Designing a minibinder against a bacterial NusG-like N-terminal domain-containing protein

The site on this bacterial NusG-like N-terminal domain-containing protein posed a mixed chemical problem. An exposed strand edge offered backbone hydrogen bonds, while the side chains around it combined hydrophobic patches with charged groups. A binder had to pair with the strand and cover the patches without burying charges that had no partner.

The target sequence was: MPRTPDEYAVYILLSSGHREEVRFPTIQDFQKWYSGTVVPKNDSKEFIKVPIKNIQGEYMVVRPACITAIRVEPIFSGSVERF

The starting binder, 94 residues long, was: MSIEEELEKKFEIKVSVRKIGKSGNIAIKVMVKDKKGKRFYIHFPVVSLREYERILRSDLREFLRKFMGISSEKYVDAFINLMMRAIKEALKKQ

Folding the sequences together gives this model.
């Protein structure tokens, strides 16, 4: 059976040229955020929250119209510390 | 102590500004950090140097009221003034 990713890196490119990386534990968490937050506001001028490391409740605020591209990348953590 | 001085003690503000080509357009990102270390970032749409102040003040008001939950207009106005001052300082360094 294929390995399940440890998390997903989501790269958000903004029309300003800024690029932000956020992490989701699962693809389902990303899909829930995208369909529940981005899509409903896509045609509005409202700001939305994009979570950054849920540990401390940090977020960024952006208008959906300013999101020019989203790239989703699975992350596999298997590093072994060397001495 | 003034409202602005109180806010300066409670919040750290950092601004990133970038000029886009030769068009007179600018990209602005603002970070606000509270005393607990919680960080908020706001990415503005690209704005022109000629009209950025009016547009940003409107966006900052929405951010402060809706996302930071500040209901007092005196505090919102003071916070906007602080953030606009930081943005103007960052623009001078360009």
């Amino acid at each position: 059976m294929p390995r399940t990713p440890d998390e997903y890196a989501v790269y958000i490119l903004l029309s300003s040229g800024h690029r932000e990386e956020v992490r989701f534990p699962t693809i389902q968490d990303f899909q829930k955020w995208y369909s529940g937050t981005v899509v409903p506001k896509n045609d509005s001028k409202e700001f939305i929250k994009v979570p950054i490391k849920n540990i401390q409740g940090e977020y960024m605020v952006v208008r959906p119209a300013c999101i020019t591209a989203i790239r989703v990348e699975p992350i596999f953590s298997g590093s072994v510390e060397r001495f | 102590m003034s409202i602005e001085e109180e806010l300066e003690k409670k919040f750290e503000i950092k601004v990133s500004v970038r000029k886009i080509g030769k068009s007179g357009n600018i990209a602005i990102k603002v970070m606000v950090k509270d005393k607990k270390g919680k960080r908020f970032y706001i990415h503005f749409p690209v704005v022109s140097l000629r009209e950025y102040e009016r547009i940003l003040r409107s966006d900052l008001r929405e951010f402060l009221r809706k996302f930071m939950g500040i209901s007092s207009e005196k505090y919102v106005d003071a916070f906007i003034n602080l953030m606009m001052r930081a943005i103007k300082e960052a623009l001078k360094k360009q």

Every structure and effect described here came from computational modelling of the interface, not from measurement.

In the starting model, Tyr41 and His43 on the binder's third strand paired through their backbones with target Tyr59 and Val61. Their side chains covered a face that included target Leu14, Glu20, Ile52, Met60 and Val62. On the other face, binder Ile42 and the second helix met target Phe47 and Val61. Each design was made from the incumbent, the best design up to that point, and compared with it.

Ile42Leu, in the binder's third strand, was predicted to weaken binding greatly. Isoleucine had rested against target Phe47 and Val61, and with leucine the binder could not be placed reliably. The two residues are isomers, so the likely issue was shape: isoleucine branches next to the backbone, which suits a strand and positions its bulk differently. The starting design remained the incumbent.

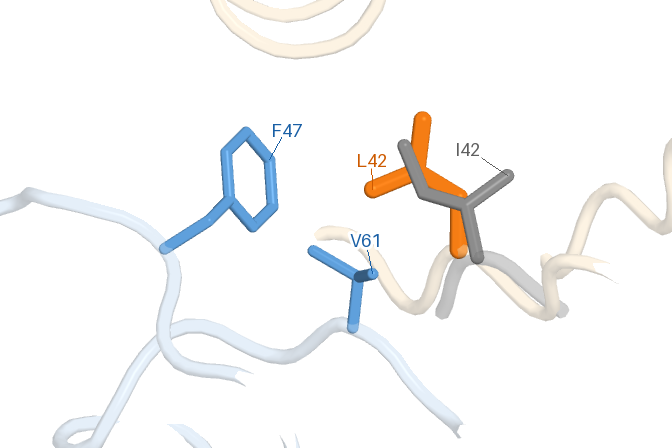
Binder Ile42Leu beside target Phe47 and Val61, with the old side chain in gray, the new one in orange and target residues in blue. Each close-up shows one of several predicted models, with close polar atoms joined by dashes; some don't hold up in repeat predictions, and the text doesn't count them.

Lys38Ile, Tyr41Arg and Leu49Lys together gave a predicted gain. In the binder's third strand, position 38 shifted its contact from target Gly57 to Tyr59. Position 41 kept its backbone pairing but exchanged packing against target Ile52 and Met60 for salt bridges with Glu20 and Glu58, while binder Lys29 lost its own bridge to target Glu20. Binder position 49, in a loop, had no lasting contact before or after. Binder Arg39 added backbone hydrogen bonds to target Gly57 and Tyr59. Longer strand pairing and matched charges may both have helped, though no single mutation could be credited. All three were carried forward.

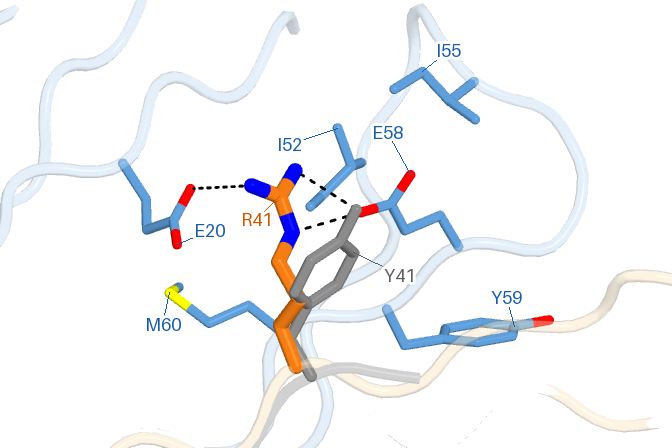
Binder Tyr41Arg among target Glu20, Ile52, Glu58 and Met60.

Phe40Lys with Asp59Glu was expected to reduce affinity. The binder's phenylalanine had touched target Tyr59 and Val61, whereas lysine kept Tyr59 and hydrogen-bonded to the backbone of target Gly57. Next door, binder Arg39 lost its pairing with target Gly57 and Tyr59. In the binder's second helix, Glu59 retained the aspartate's contact with target Phe47 and salt bridge to Arg63. The contacts did not show which mutation was responsible, and neither was kept.

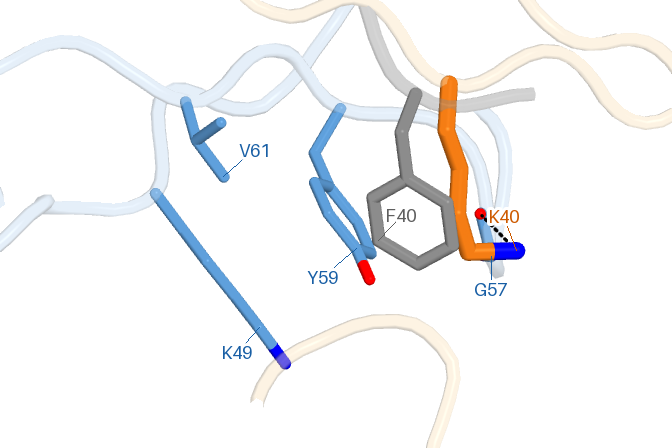
Binder Phe40Lys with target Lys49, Gly57, Tyr59 and Val61.

Ile38Glu and His43Phe, both in the binder's third strand, produced a predicted loss. Glutamate gave up the isoleucine's contact with target Tyr59 and only grazed Gly57. Phenylalanine preserved the backbone pairing and still met target Leu14, His18 and Val62, but lacked the histidine's contact with Met60 and hydrogen bond to Glu20. The larger ring may have fitted less well, or the new acid may have been unwelcome near target Glu58. The incumbent stood.

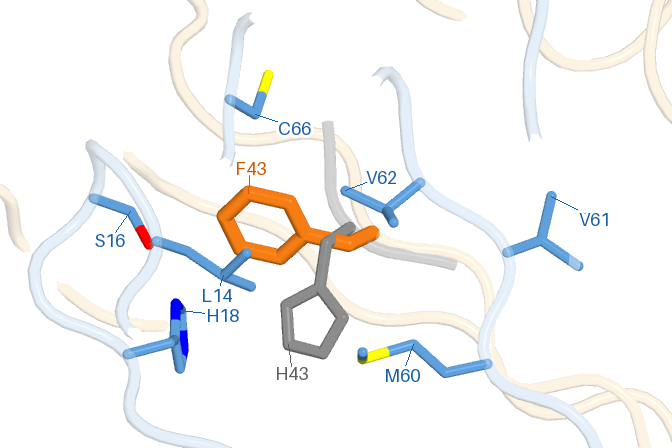
Binder His43Phe near target Leu14, His18, Met60 and Val62.

The combination of Phe40Leu, Arg41Asn and Phe44Asn was predicted to be very harmful and was discarded. In the incumbent, binder Phe40 had covered target Tyr59 and Val61, binder Arg41 had bridged to target Glu20 and Glu58, and binder Phe44, in a loop, had leaned on target Phe47. No dependable complex emerged for the variant. Removing both rings and a charge at once plausibly left the paired strand with too little support.

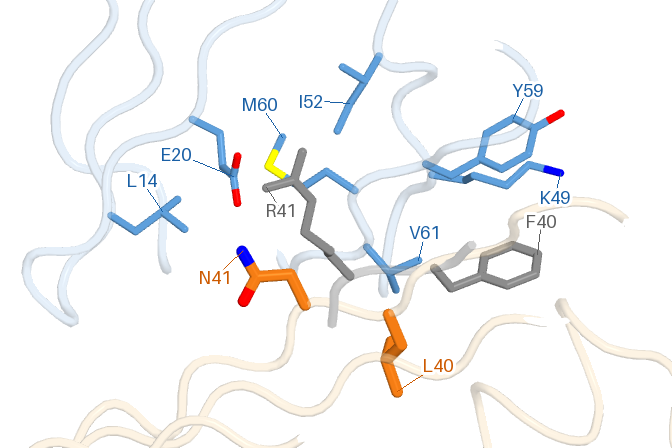
Binder Arg41Asn and Phe40Leu, laid onto the incumbent's pose, near target Glu20, Tyr59, Met60 and Val61.

Arg39His, Phe44Leu and Pro45Trp brought a large predicted loss. Binder Arg39 had provided strand pairing and a salt bridge to target Glu58, while binder loop residues Phe44 and Pro45 had met target Phe47 and Cys66, respectively. The variant's placement was too uncertain for its contacts to be read. Histidine is shorter than arginine and mostly neutral, and tryptophan adds bulk while removing proline's backbone restraint, so several causes were possible. None of the mutations was retained.

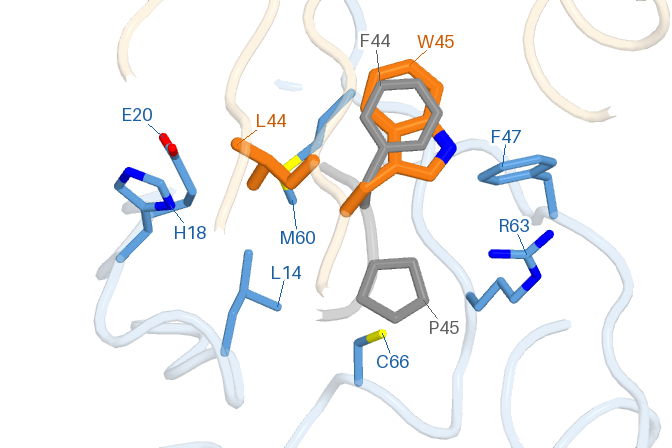
Binder Phe44Leu and Pro45Trp with target Phe47, Arg63 and Cys66.

Arg39Trp paired with Asp59Leu was expected to reduce affinity sharply. Binder Arg39 had formed a salt bridge with target Glu58, and binder Asp59 with target Arg63. Neither replacement could supply such a charge pair, which may explain why the modelling settled on no clear binding mode. The incumbent was unchanged.

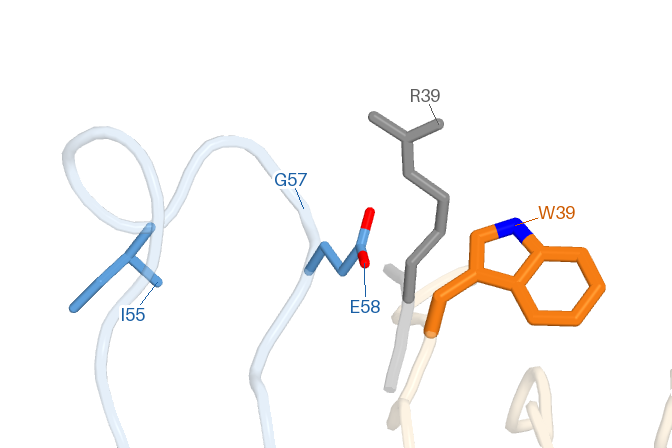
Binder Arg39Trp beside target Ile55, Gly57 and Glu58.

With Arg18His and Arg39Tyr, binding was predicted to weaken severely, and the pair was dropped. Arg18, in the binder's first strand, had hydrogen-bonded to the backbone of target Ser16, and binder Arg39 had engaged target Glu58. The variant had no trustworthy bound arrangement. The repeated losses suggested that position 39 preferred a long, positive side chain, although it had not been mutated alone.

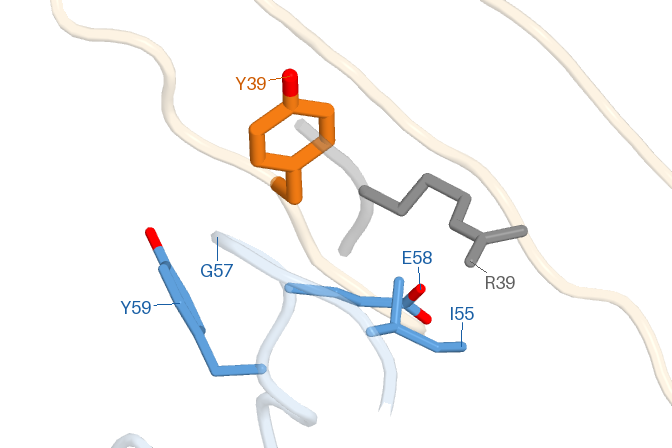
Binder Arg39Tyr beside target Ile55, Gly57, Glu58 and Tyr59.

Phe63Leu, a single mutation in the binder's second helix, led to a large predicted loss. The ring had sat against target Val61, and leucine reached both Val61 and Phe47. Among other shifts, binder Ile42 lost target Phe47 and binder Arg39 lost its backbone bond to target Gly57, though some contacts were gained too. These changes did not readily explain so large an effect; perhaps the ring helped hold helix and strand in position. Phe63 stayed.

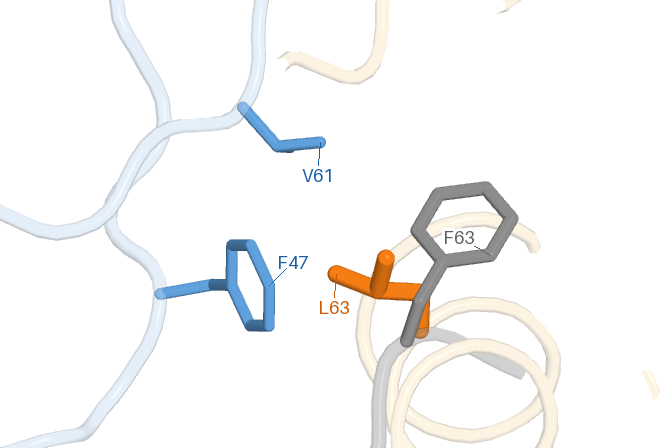
Binder Phe63Leu with target Phe47 and Val61.

Phe67Tyr, a turn further along that helix, was predicted to be very harmful. The phenylalanine had nestled among target Phe47, Ile48, Lys49 and Val61, whereas the tyrosine variant could not be positioned with confidence. Tyrosine adds only a hydroxyl, so this largely nonpolar niche probably lacked either the room or a hydrogen-bond partner for it. The mutation was not kept.

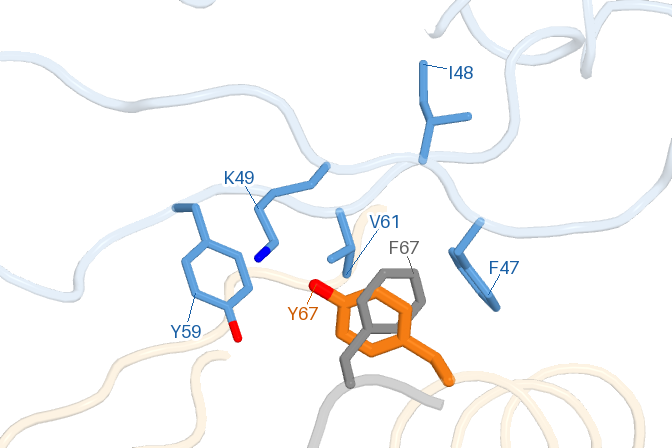
Binder Phe67Tyr among target Phe47, Ile48, Lys49, Tyr59 and Val61.

For Phe63Tyr, affinity was expected to fall steeply. The binder's original ring had contacted target Val61, and the variant yielded no reliable complex to compare. Since a smaller aliphatic residue and a more polar aromatic one had each fared badly alone, the position appeared to need both the shape and the nonpolar character of phenylalanine, which the incumbent retained.

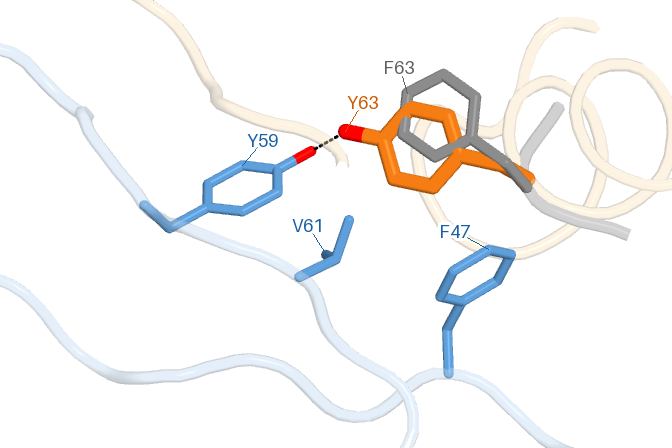
Binder Phe63Tyr with target Phe47, Tyr59 and Val61.

Phe40Arg, in the binder's third strand, was predicted to strengthen binding. Arginine gave up the ring's contact with target Val61, stayed against Tyr59 and hydrogen-bonded to the Gly57 backbone. Binder Lys29 regained its salt bridge to target Glu20, while binder Arg39 lost its pairing with target Gly57 and Tyr59. Lysine had made the same contacts from position 40, so contacts alone did not explain the gain. Arginine's flat guanidinium may have suited the tyrosine ring better, or Asp59Glu may have caused the earlier loss. This design became the incumbent.

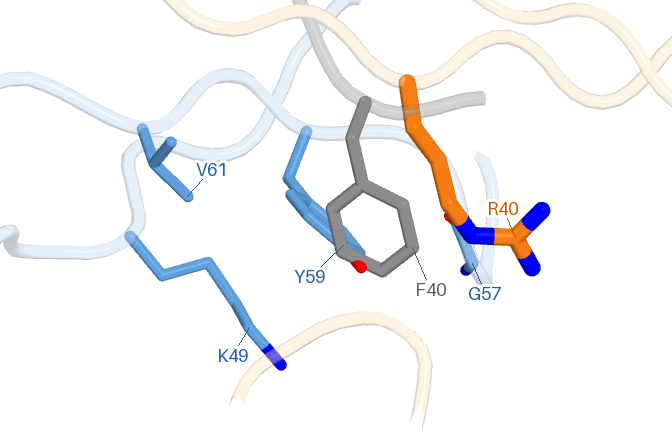
Binder Phe40Arg with target Lys49, Gly57, Tyr59 and Val61.

Arg40Met, Arg41Lys and Phe63Leu amounted to a predicted loss. Methionine touched target Tyr59 and Val61 but lacked the arginine's hydrogen bond to Gly57. Lysine reproduced its predecessor's contacts, including the salt bridge to target Glu20, and leucine again reached target Phe47 as well as Val61. Phe63Leu was a reasonable suspect given its effect alone, although the loss here was smaller. All three were set aside.

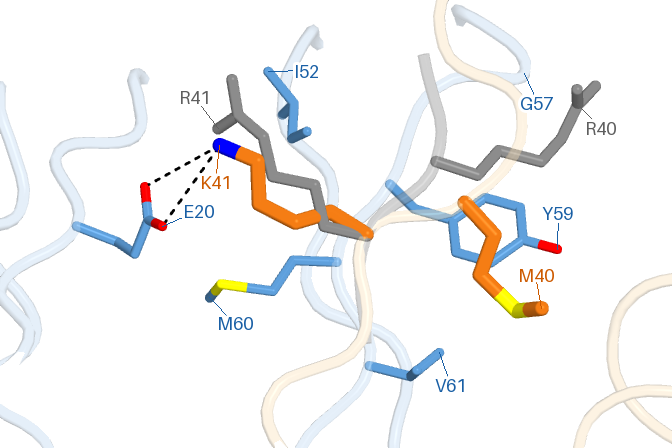
Binder Arg41Lys and Arg40Met near target Glu20, Gly57, Tyr59 and Met60.

Lys29Gln, Phe67Val and Met68Phe were together predicted to weaken binding. In the binder's second strand, glutamine only brushed target His18 and Glu20, where lysine had made a packing contact and a salt bridge. Valine still met target Lys49 and Tyr59 but no longer reached Phe47 or Val61. Binder position 68 remained at the fringe of target Tyr59 with either residue. A lost charge pair and an underfilled niche were both plausible causes, and the incumbent held.

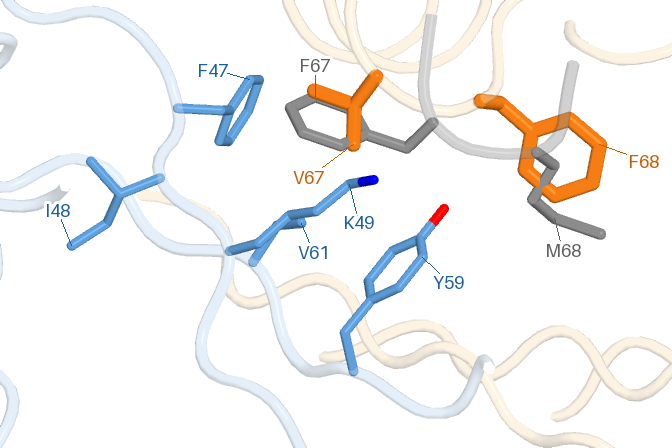
Binder Phe67Val and Met68Phe with target Phe47, Lys49, Tyr59 and Val61.

Arg18Leu on its own was expected to reduce affinity. The binder's arginine had touched target Gly17 and hydrogen-bonded to the backbone of target Ser16. Leucine lay against target His18 instead, and the binder's own Ser16 gained a hydrogen bond to that histidine. The new contacts apparently did not make up for the long polar side chain, and Arg18 was retained.

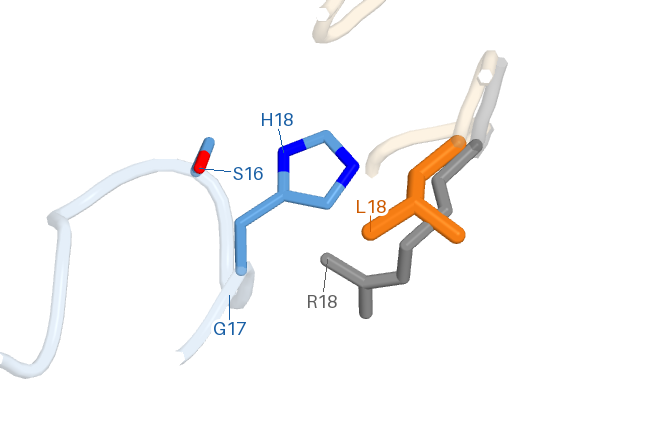
Binder Arg18Leu beside target Ser16, Gly17 and His18.

Arg41Tyr with His43Ile was expected to enhance affinity. Restoring the binder's original tyrosine traded the salt bridge with target Glu20 for contact with Ile52, while keeping Met60. Isoleucine lost the histidine's hydrogen bond to target Glu20 but still packed against Leu14, His18, Glu20 and Val62, and added Met60. Backbone pairing persisted at both positions, and binder Lys29 still offered target Glu20 a countercharge. A compact, strand-favoring residue beside an aromatic ring may have covered this face better, though their contributions were not separated. Both mutations were kept.

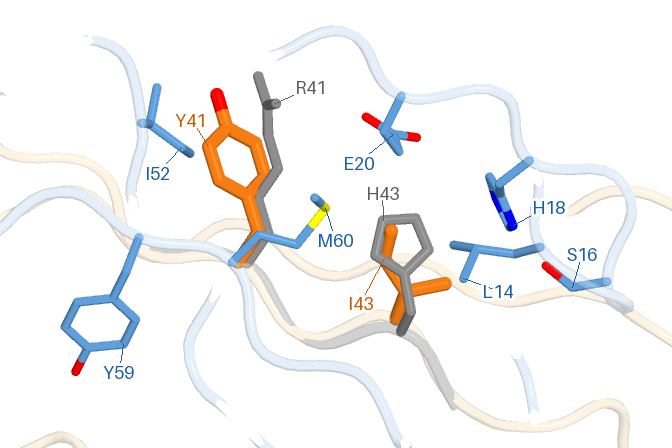
Binder His43Ile and Arg41Tyr among target Leu14, His18, Glu20, Ile52 and Met60.

That design was the best overall, and its sequence was: MSIEEELEKKFEIKVSVRKIGKSGNIAIKVMVKDKKGIRRYIIFPVVSKREYERILRSDLREFLRKFMGISSEKYVDAFINLMMRAIKEALKKQ

It differed from the start by Lys38Ile, Phe40Arg, His43Ile and Leu49Lys. Its interface was modelled with confidence, and its predicted gain over the starting design was large.

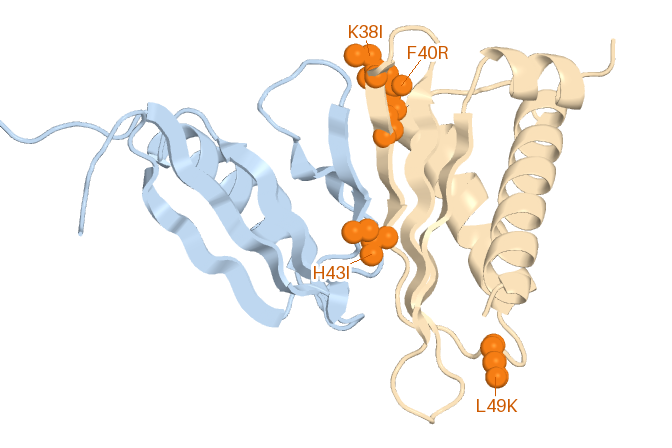
The whole final complex, with the target in pale blue, the binder in pale orange and side chains that differ from the start as orange spheres.

Overall, the predictions favored a binder strand paired with the backbone of target Tyr59 and Val61, with closely fitted nonpolar side chains on both faces. On one face, binder Tyr41 and Ile43 worked as a pair over target Leu14, Ile52, Met60 and Val62. On the other, binder Ile42, Phe63 and Phe67 enclosed the patch formed by target Phe47 and Val61. Around this core, the favored binder residues were charged: Arg18 in the first strand, Arg40 by target Gly57 and Tyr59 and, on the weaker evidence of combined mutations, Lys29, Arg39 and Asp59 opposite target Glu20, Glu58 and Arg63, respectively. The predictions argued against neutralizing those charges, and strongly against seemingly conservative changes to the binder's core, namely leucine at 42 or 63 and tyrosine at 63 or 67.